A phenylalanine on a strand of the sporulation protein YabP lies at the heart of this binding site, with three of the binder's aromatic rings gathered around it and acidic residues close by.

The target sequence is: MDEFELEKEHRIEIFQREQIKIQGVIHVESFDERQVVVETDLGMLTMVGEEFHITSLDLDKGLMILEGAFTGLEYSGLDRAKMRQRDKGFLQRLFR

The starting minibinder, 63 residues long, is: PPVEDYFTEEELYEIRREAFREFLEYLKAQGRDPKKITAETTDEFYAFLKEFKAKKLAEKLAQ

A model of the two together, with the target as the first chain:
Amino acid sequence: MDEFELEKEHRIEIFQREQIKIQGVIHVESFDERQVVVETDLGMLTMVGEEFHITSLDLDKGLMILEGAFTGLEYSGLDRAKMRQRDKGFLQRLFR
Amino acid sequence: PPVEDYFTEEELYEIRREAFREFLEYLKAQGRDPKKITAETTDEFYAFLKEFKAKKLAEKLAQ
């Protein structure tokens, strides 16, 4: 119970492909208008779309609200060192 | 051509990561909390990122 209240549970809610609410965000690795990459305890999460805006981020609560034209998402592996290399492969597929 | 066309995907990913980290340091220097982002902060970052990419391109072309 108490561990759940510390926002360890990772959850994504998508509303009309225009708003994404994400729980369990540990760290934001990068973002721009077409891509947002965040760390969760379930892996690195890459969100792809257009005109992205982070309208609210609170890393103490692990909460992110992202708005824009959402097109897709992908998780990559859990090993932090390997995630850098795997994220590059994923990004190559999405942007090339 | 857009600035992004001069870089590989790997370079672009690292440029975005570096830009964001430097932006967070900028926020801290202003006494702002880097763990809390709003829509206004996002607009600031996009202006910062645009200039950061242009700087990286200028550095690349000077070599």

Every structure and every change in binding described here is computed by a model, not measured.

That phenylalanine is target F31, and the rings are binder F20 on helix 1 and F45 and Y46 on helix 2. Binder R16 and R17 pair with target D32 and E29, while binder residues 35 to 39 run alongside the target's I54 to D60 stretch. Each mutant is made from the parent sequence, meaning the best design so far, and replacements are always in the binder.

The mutant with F to L at position 20 and Y to W at position 46 is predicted to bind less tightly than the parent sequence. Both original rings rest on target F31, and Y46 also hydrogen-bonds to the backbone of target D32 and F52. Tryptophan is bulkier and lacks the hydroxyl, but with no reliable structure for the mutant, neither replacement can be singled out.

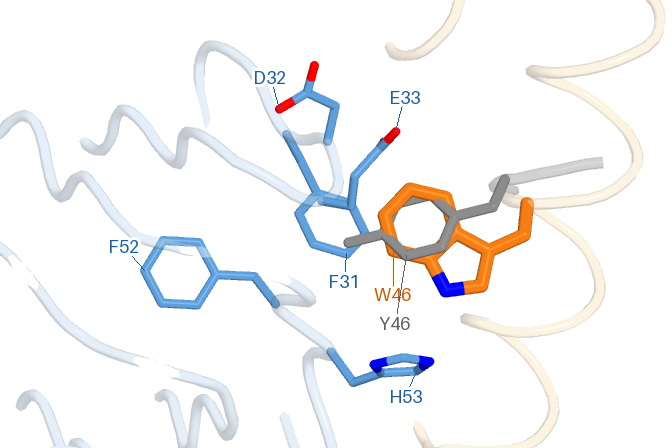
Y to W at position 46, with the old side chain gray, the new one orange, and target residues including F31, D32 and F52 blue. Throughout, dashed lines are the polar contacts of just the one model drawn; the text follows the consensus of the predictions, so the two can differ.

Following Y to F at position 13, D to K at 43, F to Y at 45 and Y to M at 46, predicted binding is about the same. Methionine keeps the packing against target F31, D32 and E33 but loses the hydrogen bonds, while the new Y45 bonds to the backbone of target F31, perhaps compensating. Position 13 shifts from target L91 to V37, and position 43 lets go of target H53. The parent sequence stays.

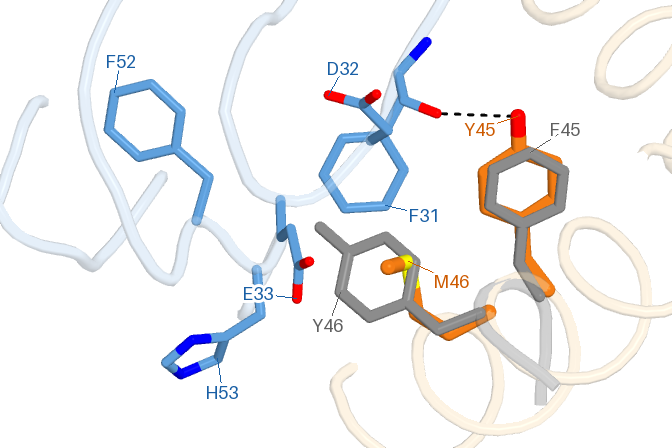
Y to M at position 46 and F to Y at 45, beside target F31, D32 and E33.

For E to M at position 9, E to N at 10, T to A at 38 and A to S at 39, the prediction is that binding deteriorates. The first three positions only graze the target, whereas A39 lies against target T55 and shares a backbone hydrogen bond with I54. Serine may suit that spot less well, though the mutant's placement is uncertain.

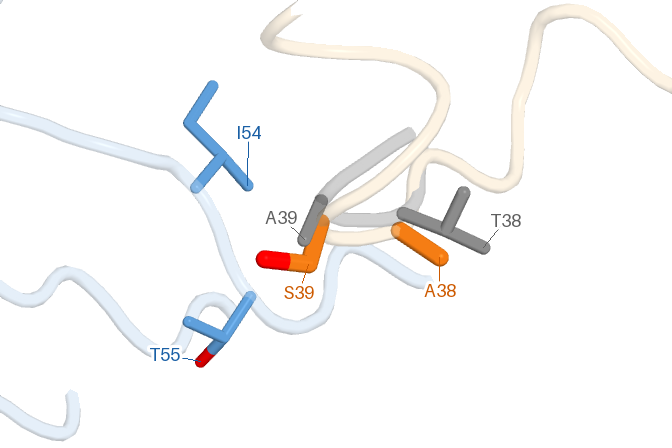
A to S at position 39 and T to A at 38, near target I54 and T55.

The mutant with E to D at position 10, F to Y at 20, F to R at 45 and Y to F at 46 is expected to bind far less tightly. All three rings around target F31 change, and no dependable complex emerges. Plausibly, a charge in this hydrophobic cluster is costly.

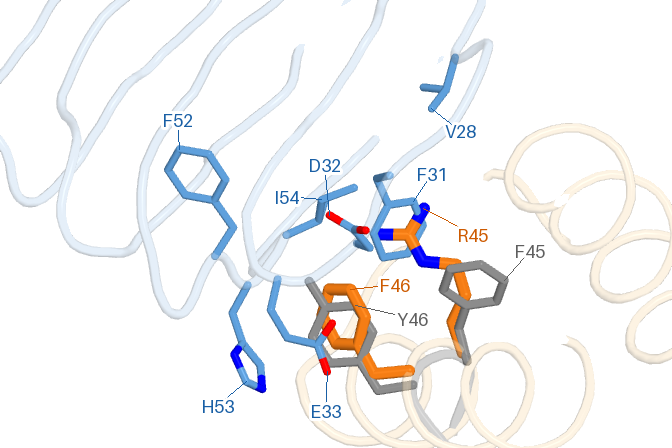
Y to F at position 46 and F to R at 45, laid onto the parent's pose near target F31 and D32.

After K to L at position 35 and I to V at 37, modelled binding is sharply reduced. K35 forms a salt bridge with target D60, which leucine cannot do, and I37 touches target I54 and L57, which the shorter valine may struggle to span. Either could matter, since the model cannot place this mutant securely.

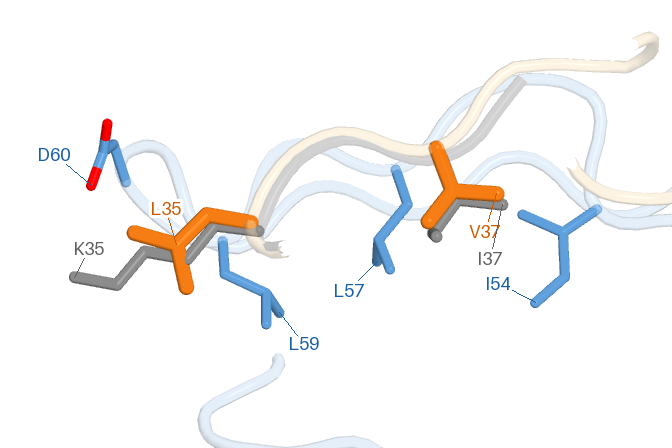
I to V at position 37 and K to L at 35, with target I54, L57, L59 and D60.

For F to E at position 20, R to E at 21, K to P at 35 and A to D at 39, computed binding deteriorates greatly. No trustworthy structure results, but chemistry suggests reasons. Three new carboxylates approach an acidic surface, one replacing the ring against target V28 and F31. Proline also lacks an amide hydrogen, which may break the backbone pairing with target L59.

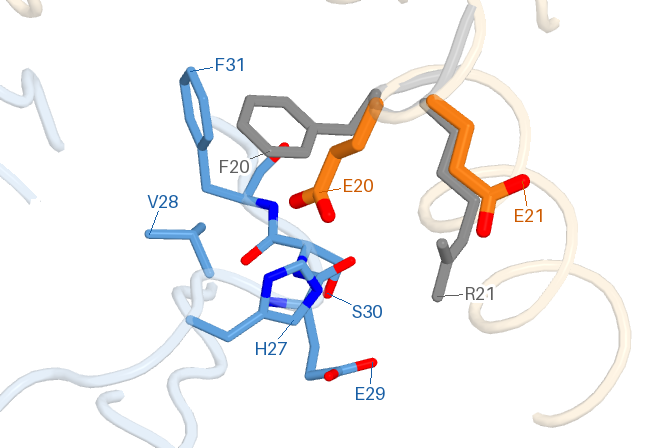
F to E at position 20 and R to E at 21, laid onto the parent's pose near target V28, E29 and F31.

The mutant with K to R at position 35, I to L at 37, D to K at 43 and A to L at 54 is predicted to bind about as tightly as the parent sequence. Arginine preserves the bridge to target D60, and L37 keeps its contacts with target L57 while losing I54. Binder K36 gains packing against target D58, and binder L54 makes no lasting contact. The bond to target H53 again disappears, suggesting it is dispensable. These replacements are not kept.

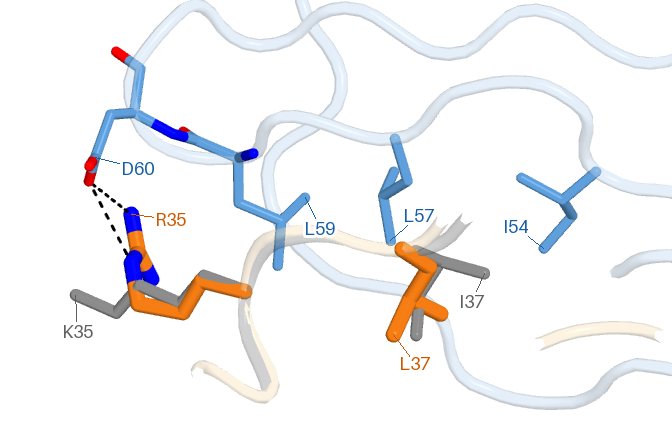
K to R at position 35 and I to L at 37, with target I54, L57, L59 and D60.

Following T to W at position 8, R to I at 16, R to K at 17 and K to Y at 36, predicted binding is greatly reduced. Position 8 has no regular partner, but R16 engages target D32 and Q35, R17 pairs with E29, and K36 bridges D58 and D60. The new arrangement is unresolved, though losing two of these positive charges is a likely cost.

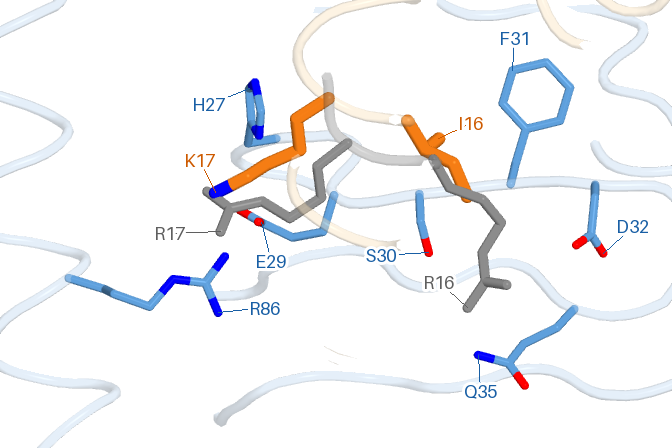
R to K at position 17 and R to I at 16, facing target E29, D32 and Q35.

For F to Y at position 7, E to K at 9, R to F at 16 and R to Y at 17, the expectation is much weaker binding. Positions 7 and 9 have little or no contact, so suspicion falls on the arginines: aromatic rings cannot reproduce their salt bridges to target D32 and E29. There is no convincing structure to confirm this.

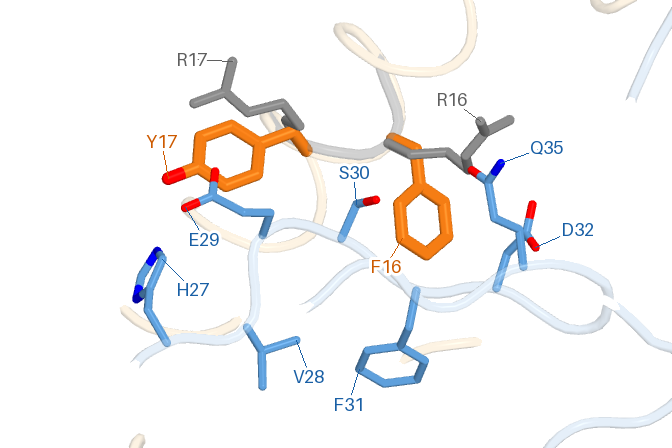
R to Y at position 17 and R to F at 16, laid onto the parent's pose near target E29 and D32.

The mutant with E to K at position 10, E to D at 14, K to P at 35 and K to R at 36 is modelled as binding far less tightly. Positions 10 and 14 are peripheral, and 36 stays positive. Although the pose is uncertain, proline is the natural suspect, removing the charge facing target D60 and constraining the backbone beside L59.

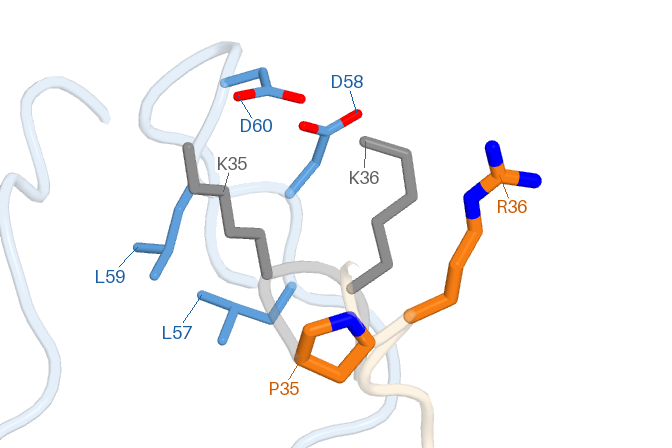
K to P at position 35 and K to R at 36, laid onto the parent's pose along target L57 to D60.

After R to N at position 17 and F to R at 20, computed binding drops steeply. Asparagine cannot form a salt bridge with target E29, and arginine brings charge to the hydrophobic patch of target V28 and F31. Both explanations are inferences, as the model settles on no clear complex.

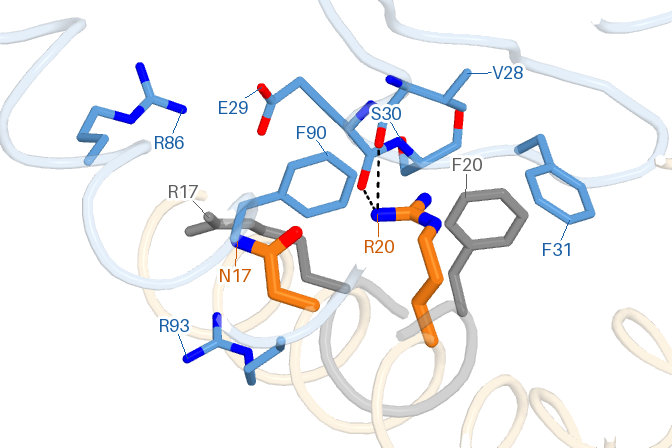
F to R at position 20 and R to N at 17, near target V28, E29 and F31.

For K to M at position 35 and A to Y at 39, predicted binding deteriorates. Methionine has roughly lysine's reach but no charge to offer target D60, and tyrosine may crowd target T55 where alanine fits. The new contacts cannot be read with confidence.

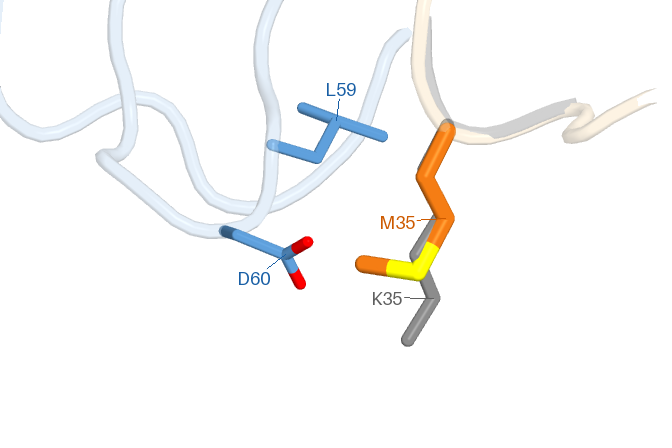
K to M at position 35, beside target L59 and D60.

The mutant with F to L at position 20 and T to D at 38 is predicted to bind far more tightly. Leucine retains the packing against target V28 and F31 and adds S30, so its branched shape may fit this strand better than a flat ring. Position 38 still only brushes target I54 and T55, though aspartate could stabilize the start of helix 2. Neither replacement is isolated, and both enter the parent sequence. In hindsight, tryptophan looks the likelier liability in the first mutant.

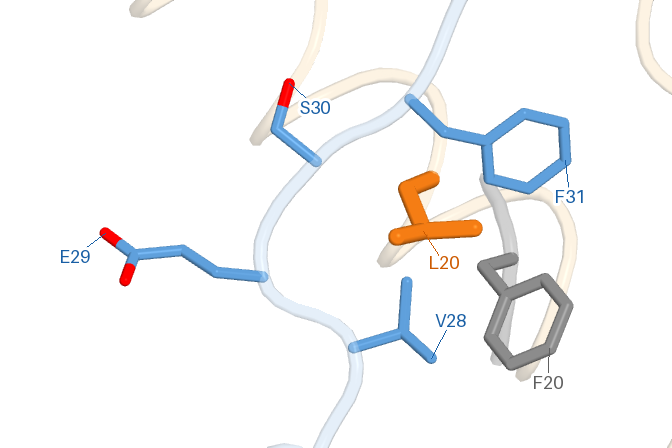
F to L at position 20, with target V28, E29, S30 and F31.

Following Y to F at position 13, I to L at 37, D to E at 43 and Y to F at 46, modelled binding is greatly reduced. Packing grows in places: F13 adds target V37 to the S30 contact seen in the new parent sequence, and E43 and F46 both lean on target H53. However, L37 loses target I54, and F46 loses the hydrogen bonds to the backbone of target D32 and F52. Those bonds may be missed here because no Y45 supplies an alternative.

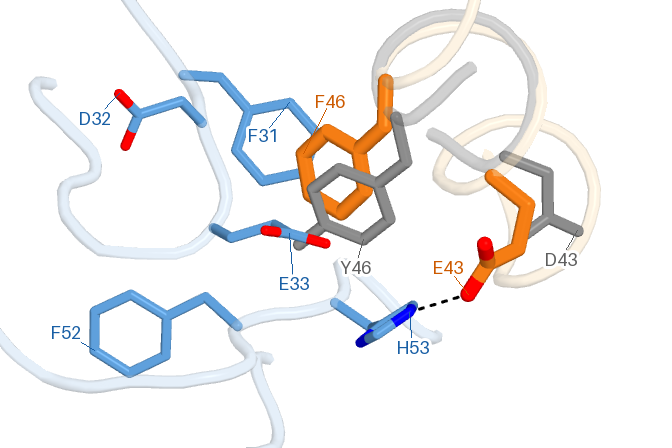
Y to F at position 46 and D to E at 43, near target D32, F52 and H53.

For D to A at position 5, Y to F at 13, E to Q at 14 and T to I at 41, the prediction is that binding improves. Position 13 moves from target S30 to the hydrophobic V37, a sensible partner for phenylalanine. The others make no consistent contact, although shedding two negative charges might help near an acidic site. Since F13 also appears in mutants that bring no gain, contacts alone do not explain this result. All four replacements join the parent sequence.

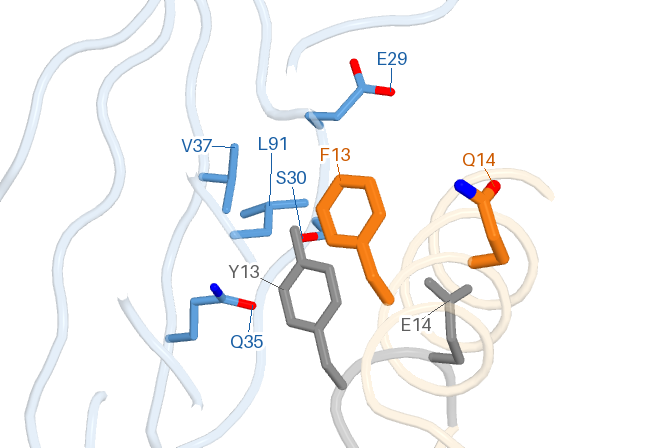
Y to F at position 13 and E to Q at 14, near target S30, V37 and L91.

The mutant with R to H at position 17 and K to F at 36 is expected to bind far less tightly. Histidine leaves target E29 for F90, while phenylalanine still touches target D58 but forfeits the salt bridges to D58 and D60. Elsewhere, L20 loses target S30, A39 loses its backbone bond to target I54, and binder D33 no longer sits near the like-charged target D60. The charge pairs may therefore help align the whole interface.

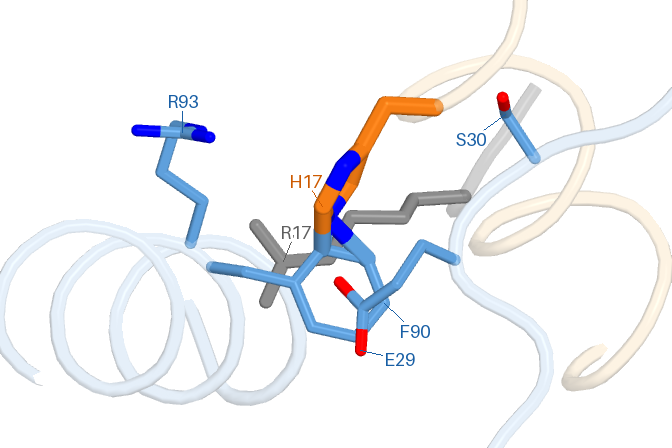
R to H at position 17, with target E29, S30 and F90.

After F to R at position 13, K to N at 36, D to S at 38 and Y to K at 46, predicted binding is severely reduced. The rings against target V37 and F31 become charged chains, and the partner of target D58 and D60 becomes neutral. Without a credible pose, these probable costs cannot be separated.

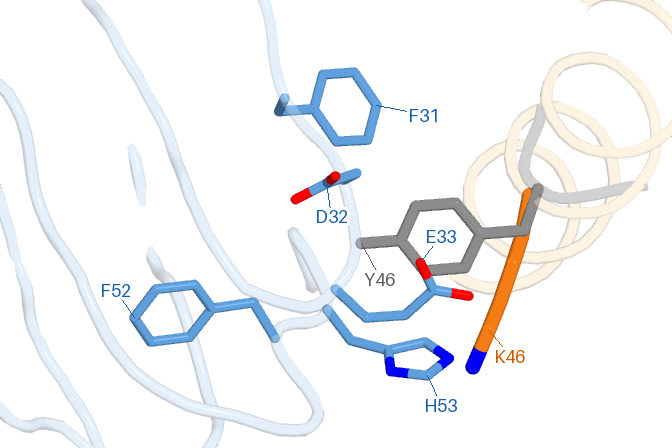
Y to K at position 46, laid onto the parent's pose near target F31, D32 and E33.

For F to D at position 45 and Y to V at 46, computed binding deteriorates sharply. Aspartate puts a charge where a ring covers target F31, and valine has neither tyrosine's reach nor its hydroxyl. The hydrophobic cluster probably suffers, though no firm structure shows it.

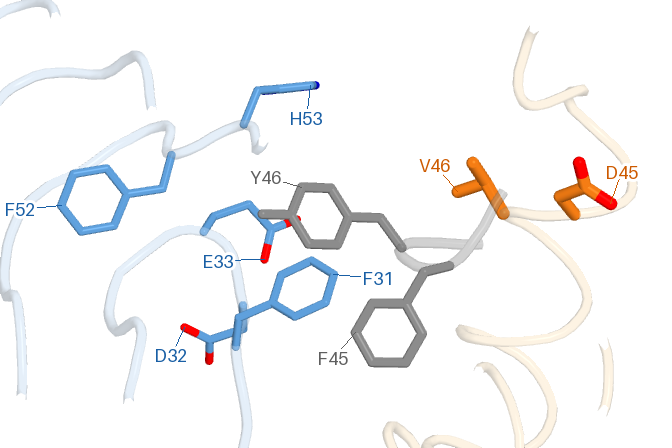
Y to V at position 46 and F to D at 45, laid onto the parent's pose near target F31 and F52.

The best design overall is: PPVEAYFTEEELFQIRREALREFLEYLKAQGRDPKKIDAEITDEFYAFLKEFKAKKLAEKLAQ

It carries A5, F13, Q14, L20, D38 and I41, has a confidently modelled interface, and is predicted to bind far better than the starting design.

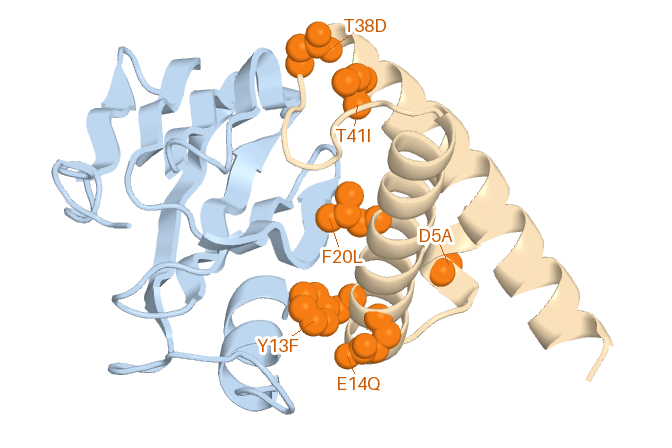
The final complex, with the target pale blue, the binder pale orange and side chains that differ from the start as orange spheres.

The predictions favor a hydrophobic center flanked by positive charges, with the caution that every mutant combines several replacements. At the center, binder L20, F45 and Y46 surround target F31, with F13 nearby on target V37. Tyrosine at 46 supplies both packing and hydrogen bonds to the target backbone; among the alternatives tried, only methionine, accompanied by Y45, holds level. On the flanks, binder R16 and R17 meet target D32 and E29, K36 meets D58 and D60, and lysine or arginine at 35 meets D60. Binder I37, a small A39 and T42 complete the fit along the target's I54 to L57 strand, whereas D43 seems negotiable. The predictions argue against charges at 20 or 45, losing the flanking salt bridges, proline at 35, and larger or acidic side chains at 39.